# Substitutions at the RecX Interface of a Nanobody

The target is the regulatory protein RecX from Gammaproteobacteria; the sequence shown may be one domain of it.

Target sequence: MKNKDPQQELNDDESQIEERAVGLLSRREHSYVELKRKLIQKGFESDAVLRVLNKLQERGWQSDQRFSEGFVRQRIMQRRGPLKIKSDLMQKGIHSSQMEEAMSVEDVDWKTLAVETLVRKFREPAKGDLKALAKRQRFLASRGFLPDHIRYAIDVTESDDWDWEHAIF

Starting nanobody, with both chains numbered sequentially from the first residue shown: EVQLQESGGGLVQAGGSLRLSCAASGRILSIKNTGWFRQAPGKEREFVAEIDQTTGGTYYADSVKGRFTISRDNAKNTVYLQMNSLKPEDTAVYYCAAPQSPNPGSLYWGQGTQVTVSS

Predicted structure:
Amino acid sequence: MKNKDPQQELNDDESQIEERAVGLLSRREHSYVELKRKLIQKGFESDAVLRVLNKLQERGWQSDQRFSEGFVRQRIMQRRGPLKIKSDLMQKGIHSSQMEEAMSVEDVDWKTLAVETLVRKFREPAKGDLKALAKRQRFLASRGFLPDHIRYAIDVTESDDWDWEHAIF
Amino acid sequence: EVQLQESGGGLVQAGGSLRLSCAASGRILSIKNTGWFRQAPGKEREFVAEIDQTTGGTYYADSVKGRFTISRDNAKNTVYLQMNSLKPEDTAVYYCAAPQSPNPGSLYWGQGTQVTVSS
Repeated sequence: MKNKDPQQELNDDESQIEERAVGLLSRREHSYVELKRKLIQKGFESDAVLRVLNKLQERGWQSDQRFSEGFVRQRIMQRRGPLKIKSDLMQKGIHSSQMEEAMSVEDVDWKTLAVETLVRKFREPAKGDLKALAKRQRFLASRGFLPDHIRYAIDVTESDDWDWEHAIF
Repeated sequence: EVQLQESGGGLVQAGGSLRLSCAASGRILSIKNTGWFRQAPGKEREFVAEIDQTTGGTYYADSVKGRFTISRDNAKNTVYLQMNSLKPEDTAVYYCAAPQSPNPGSLYWGQGTQVTVSS
């Protein structure tokens, strides 16, 4: 729903909008949508915001591609699975083609990452306890891993060959 | 992969001049533009000047037009900011920054150099 109060005049000063946008970008990368949202929430007029952001993008100071690549890298370091990463990127306004390109740069072994994620949380095998197995499945699903990643991680870490005491992650 | 190092800051009287340098090293061929930004105490970082690394085209904030000139020396991989007719309002830490190409890309910032303009 659009707020069209005809008597409200929002701040359309493009110098101030640019100053605020540069301040935000100097702290970290932002997606176009995230930056737009923050600026509008500060009371800047939406058309002026778009004009400023389009110029910053054309000049290379804002980039959805750079944002996405850094975001994926950070989330992998935090041991998030692909479903959660994709969901978070969509909320930042990143569409599937840029999302897939950013994720492909990292060439991630999701099954190995799921193993690492499970081991850091649980520190011991479930030993056939169905309640403990379900808890591991729910945890990995909440981190955004796919069913085949979860099955693999449980199979590997519940096998007799897995050394829980010397796992380093 | 790109490192930026500012130099040339210092203390100068109002009306005076300084020249800042931004030396780039590393994988610099992917840099699209180089810009100068500044941050006064308690304020947000703001744009000052920008030069397109390929065309040499320049852009300036209104507050510095006619007083500051950005230029480059590609042989030294260095961008300069010549600051003339300095005012106390120009007192800030000056940063250079360079967006790298987006495949893969990063936005690189220098550590900053202090410029203090006394009345």

The structures here are computed models, and the verdicts on binding come from predicted interface scores, not from measured affinities.

## Trial 1: L107→S

L107→S, in CDR3 of the binder, is predicted to impair binding greatly, so the starting design remains the reference. In the reference, L107 lies against the target's W61. With S107 the model settles on no dependable arrangement, so no new contacts can be read. A likely reason is that serine, small and polar, is a poor substitute for leucine's nonpolar surface beside a large aromatic ring.

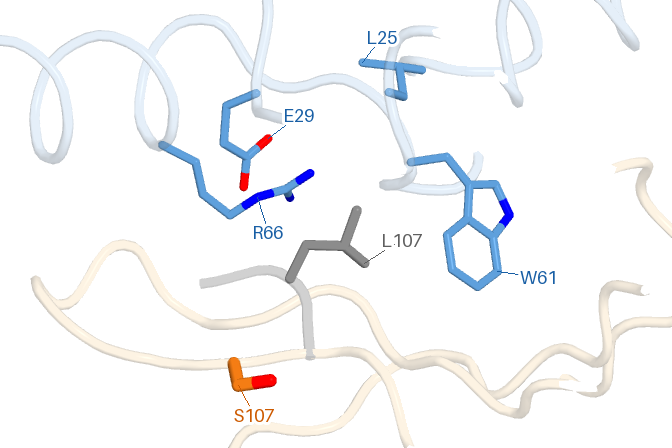
L107→S near the target's L25, E29, W61 and R66, with the old side chain in gray, the new one in orange and the target's residues in blue. The close-ups each come from a single predicted structure, whose polar contacts are dashed; some don't hold up in repeat predictions, and the text doesn't count them.

## Trial 2: S106→G

The substitution S106→G, one position earlier in CDR3, is predicted to improve binding, and it becomes part of the reference. S106 only grazes the target's E29 and R66, and G106 does the same. The visible change is next door but one: the backbone of the binder's N103 now hydrogen-bonds to the target's E69. Perhaps the loss of a side chain at 106 lets the loop settle closer to E69, though the direct contacts do not show this.

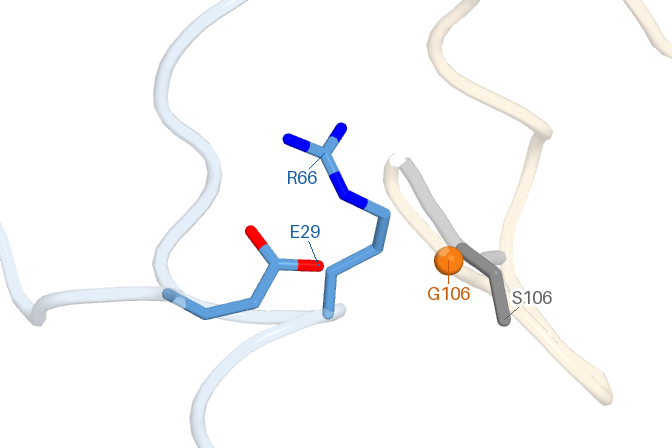
S106→G beside the target's E29 and R66.

## Trial 3: N33→V

N33→V, in CDR1, is expected to help binding, and the reference now carries it along with G106. The side chain of N33 hydrogen-bonds to the backbone of the target's R59. V33 gives up that bond and rests against the target's W61 instead, while the binder's E50 no longer lies against W61. The prediction suggests that a nonpolar side chain suits the neighborhood of this aromatic residue better than a polar one.

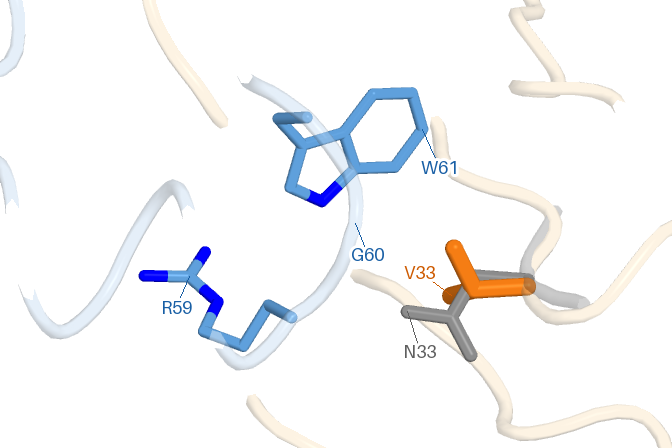
N33→V near the target's R59, G60 and W61.

## Trial 4: A97→L, G105→S and L107→D

Together, the CDR3 substitutions A97→L, G105→S and L107→D are predicted to hurt binding badly; the reference does not change. Before them, A97 and L107 both lie against the target's W61, and the backbone of G105 hydrogen-bonds to the target's E69. Afterward the model offers no arrangement firm enough to interpret. Placing a charged aspartate where leucine met W61 is a plausible part of the cost, but the trial cannot divide the blame among the three.

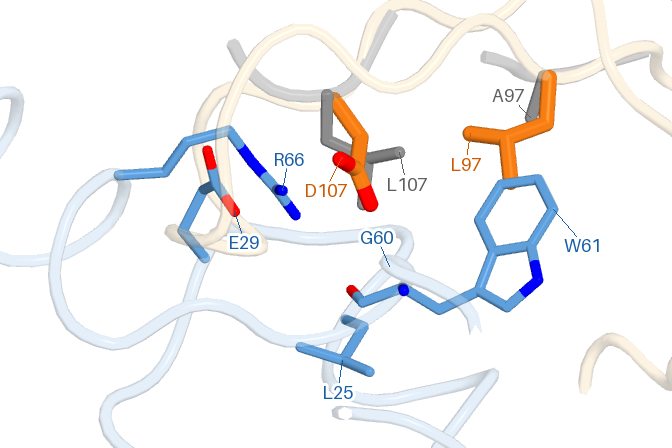
A97→L and L107→D near the target's L25, E29, G60, W61 and R66.

## Trial 5: P104→R

For P104→R, made alone in CDR3, the prediction is a large loss of binding, and the reference is kept. P104 brushes the target's E69, R73 and V105; R104 brushes only R66 and E69. Elsewhere in the loop, the binder's P102 loses its packing against the target's Q65. The longer, charged arginine may fit poorly in this particular loop, whose other residues are unchanged.

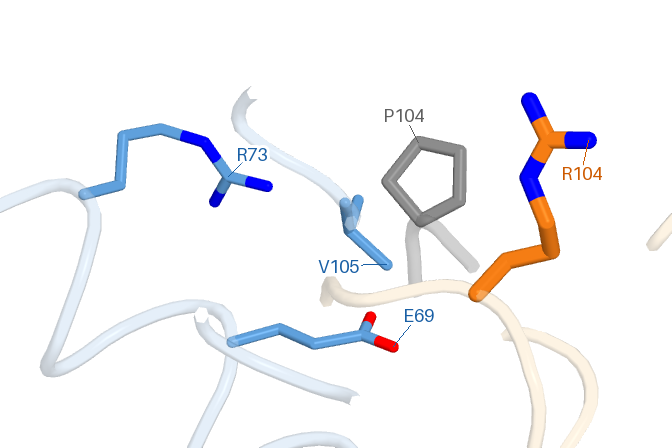
P104→R near the target's E69, R73 and V105.

## Trial 6: I28→T

I28→T, in CDR1, is predicted to leave binding about the same, so it is not carried forward. Neither I28 nor T28 makes a steady contact with the target. A change from nonpolar to polar probably matters little where the side chain does not meet the partner.

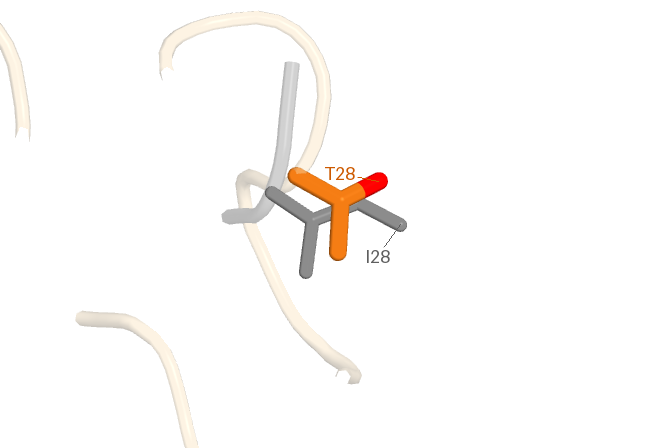
I28→T, with no target residue close enough to be drawn.

## Trial 7: A97→L, N103→R and G105→D

The CDR3 combination A97→L, N103→R and G105→D is expected to impair binding severely, and the reference stands. L97 keeps contact with the target's W61 and adds V22. Against that, N103 and G105 both lose their backbone hydrogen bonds to the target's E69, and N103 also loses its packing on V105; R103 and D105 make no steady contact.

The whole binder shifts as well. Its framework R45 leaves the target's S26 and forms a salt bridge with E19, while E44 gives up its salt bridge with R27. Losing the hold on E69 may explain much of the result, but no single substitution can be held responsible.

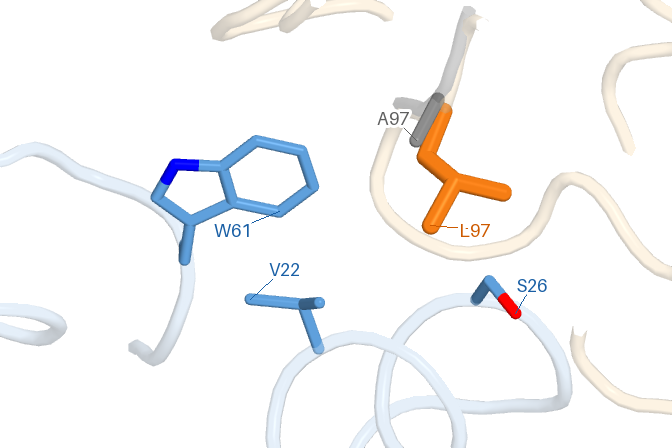
A97→L near the target's V22, S26 and W61.

## Trial 8: Y59→F, Q100→N and G105→R

Y59→F in CDR2, made with Q100→N and G105→R in CDR3, is predicted to weaken binding greatly. The reference is unchanged. Y59 rests against the target's R59, whereas F59 lands on S15, E18 and E19 in a shifted pose. Position 100 grazes the target's R66 before and after. R105 has no steady contact, so the backbone bond from G105 to the target's E69 is gone, and the binder's E50 no longer packs against R59. Any side chain at 105 may be too bulky for the place glycine occupies, though the three changes remain entangled.

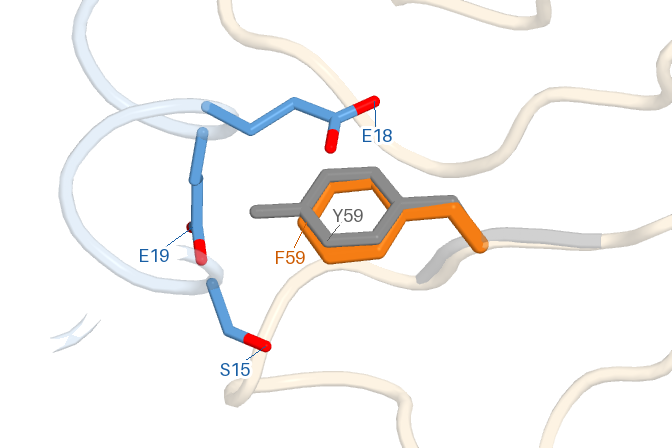
Y59→F near the target's S15, E18 and E19.

## Trial 9: A98→Q, P99→G and P104→R

This CDR3 trio, A98→Q, P99→G and P104→R, is predicted to improve binding, and all three substitutions enter the reference. Q98 grazes the target's W61 just as A98 does. P99 packs against the target's G60 and W61, while G99 touches them only lightly, along with R66.

The larger gain in contacts is at 104. The backbone of R104 hydrogen-bonds to the target's E69, and its side chain hydrogen-bonds to the backbone of V105 and packs on that residue. The backbone of the binder's Q100 also gains a hydrogen bond to R66, while G105 loses its own to E69 and E44 its salt bridge with R27. Arginine's length probably helps it reach V105. Since P104→R alone is predicted to hurt, its value here seems to depend on one or both of its companions.

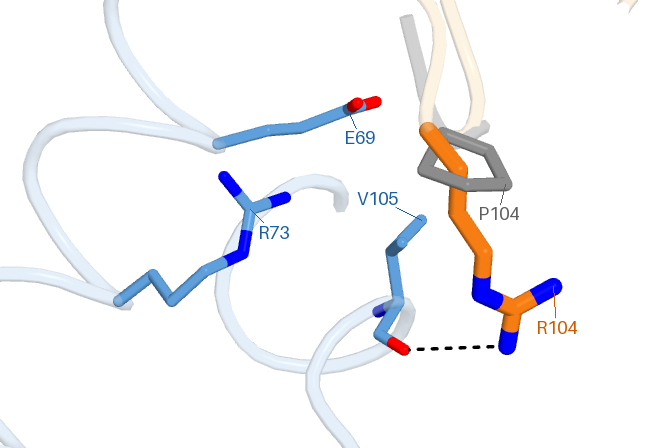
P104→R near the target's E69, R73 and V105.

## Trial 10: G99→M, N103→W and G105→D

With G99→M, N103→W and G105→D in CDR3, binding is predicted to suffer greatly; the reference holds. M99 packs more fully on the target's G60 and W61, and W103 lies against Q65. Yet N103's backbone bond to the target's E69 disappears, as does Q100's to R66, and the binder's E50 no longer packs on R59. The bulkier side chains may disturb the loop, so that added nonpolar contact does not repay the lost polar ones.

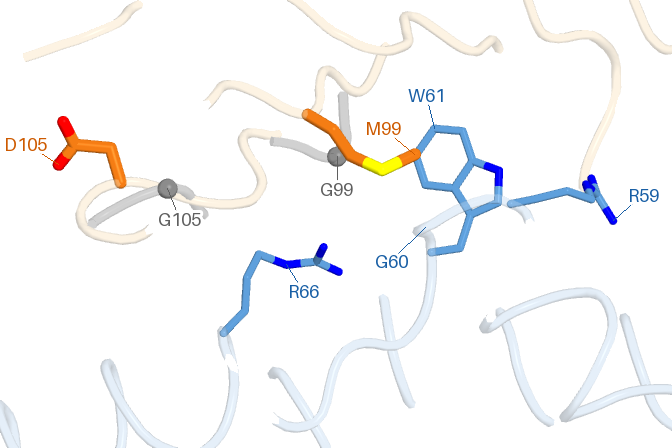
G99→M and G105→D near the target's R59, G60, W61 and R66.

## Trial 11: S101→D

S101→D, in CDR3, is expected to make little difference to binding, and the reference stays as it is. Neither serine nor aspartate touches the target steadily, which fits an added charge having little effect here.

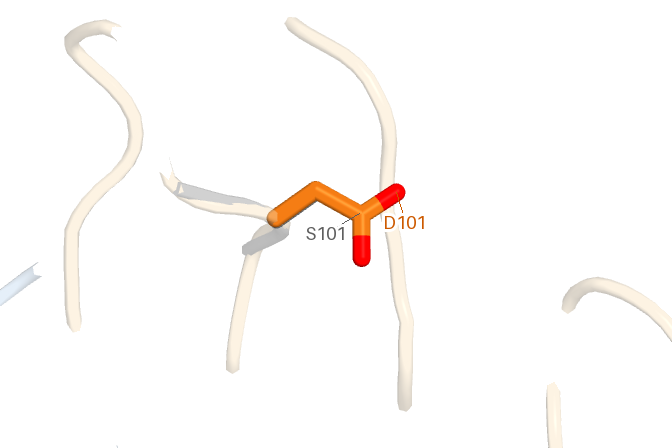
S101→D, with no target residue close enough to be drawn.

## Trial 12: T34→L

T34→L, in CDR1, is predicted to impair binding greatly, leaving the reference in place. T34 merely grazes the target's W61, and L34 has no steady contact at all. So slight a loss does not explain so large an effect. Leucine's greater size may disturb the binder itself, but the contacts do not settle the matter.

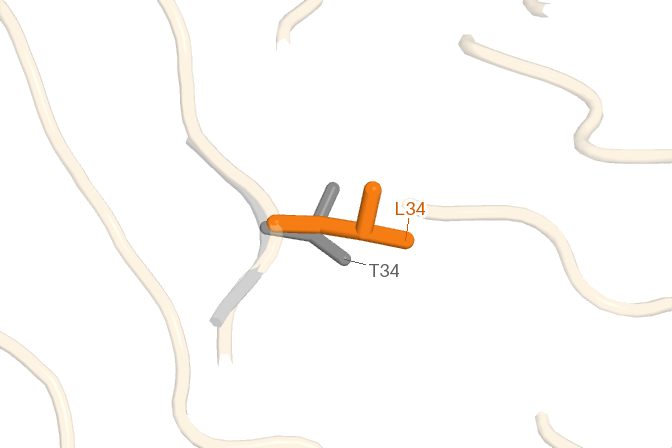
T34→L, with no target residue close enough to be drawn.

## Trial 13: G106→S

G106→S restores the starting residue in CDR3, and the prediction is a large loss of binding; G106 stays in the reference. Both residues graze the target's E29 and R66. What changes is the binder's framework W109, which loses its side-chain hydrogen bond to the backbone of the target's L25 and its packing on that residue. Even serine's small side chain may be too much at 106, a reading consistent with the gain from S106→G.

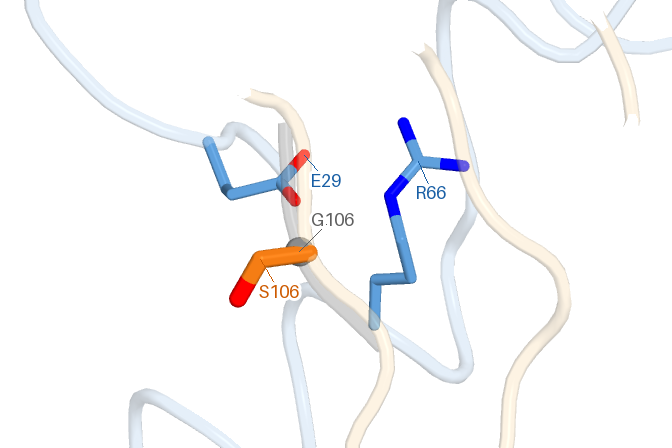
G106→S beside the target's E29 and R66.

## Trial 14: Y59→W, N103→Y and L107→E

Y59→W in CDR2, joined by N103→Y and L107→E in CDR3, is expected to hurt binding severely, and the reference is retained. In it, Y59 packs on the target's R59, N103's backbone bonds to E69, and L107 lies against L25, E29 and W61. The model finds no reliable placement for the variant. A negative charge at 107, close to the target's E29, is a likely liability, but its share cannot be isolated.

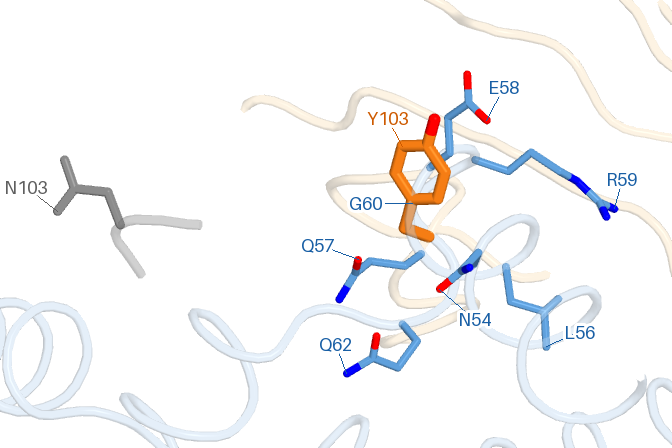
N103→Y near the target's N54, L56, Q57, E58, R59, G60 and Q62.

## Trial 15: N103→H, R104→N and L107→Y

N103→H, R104→N and L107→Y, all in CDR3, are together predicted to impair binding greatly, so the reference does not move. They replace the residues that hold the target's E69 and V105 and that pack on L25, E29 and W61. Again no dependable arrangement emerges. Asparagine is shorter than arginine and may not reach V105, while tyrosine is bulkier than leucine; which matters more is unresolved.

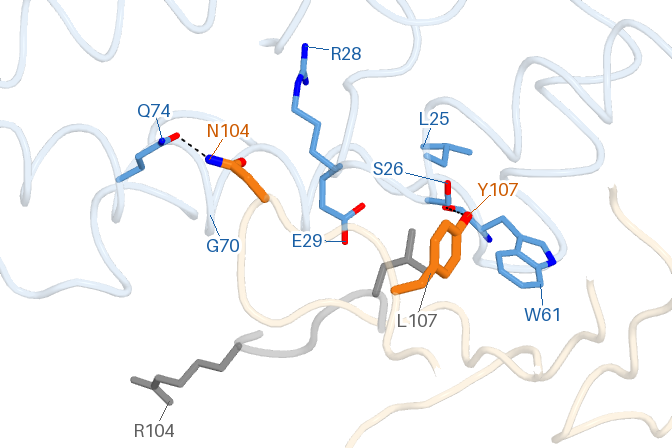
R104→N and L107→Y near the target's L25, S26, R28, E29, W61, G70 and Q74.

## The overall best design

The best design is the reference set in trial 9. It carries N33→V, A98→Q, P99→G, P104→R and S106→G, and is predicted to bind far better than the starting nanobody.

Final nanobody: EVQLQESGGGLVQAGGSLRLSCAASGRILSIKVTGWFRQAPGKEREFVAEIDQTTGGTYYADSVKGRFTISRDNAKNTVYLQMNSLKPEDTAVYYCAQGQSPNRGGLYWGQGTQVTVSS

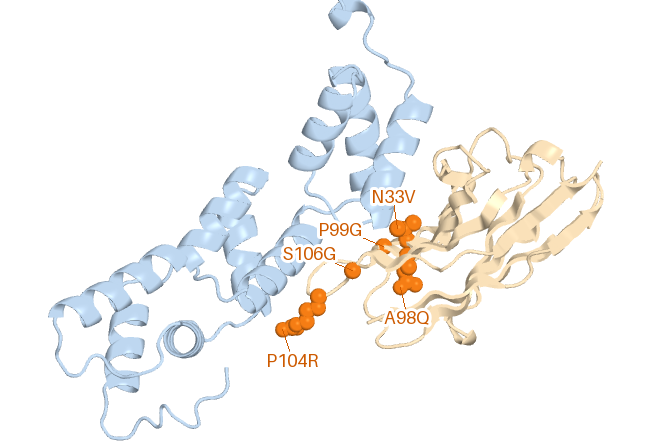
The whole final complex, with the target in pale blue, the binder in pale orange and the side chains that differ from the start as orange spheres.

## What this target wants from a binder

The predictions favor a nonpolar surface around the target's W61, supplied by V33, F37, A97 and L107 of the binder. Position 107 calls for leucine: serine alone is predicted to be costly, and aspartate, glutamate and tyrosine fail in company with other changes. Valine is favored over asparagine at 33.

Around this patch, polar contacts matter. The binder's E50 pairs with the target's R59, so an acidic side chain suits that position. The backbones of N103 and R104 hold E69, and that of Q100 holds R66. Every replacement tried at 103 accompanies a predicted loss, though never alone. Arginine at 104 also reaches V105, but is favored only alongside Q98 and G99.

Glycine is the clear preference at 106. At 105 it is the safer choice, since serine, aspartate and arginine appear only in failing combinations. Leucine at 34 is best avoided, for reasons the contacts leave open. Positions 28 and 101, away from the target, tolerate the changes tried but offer little to gain.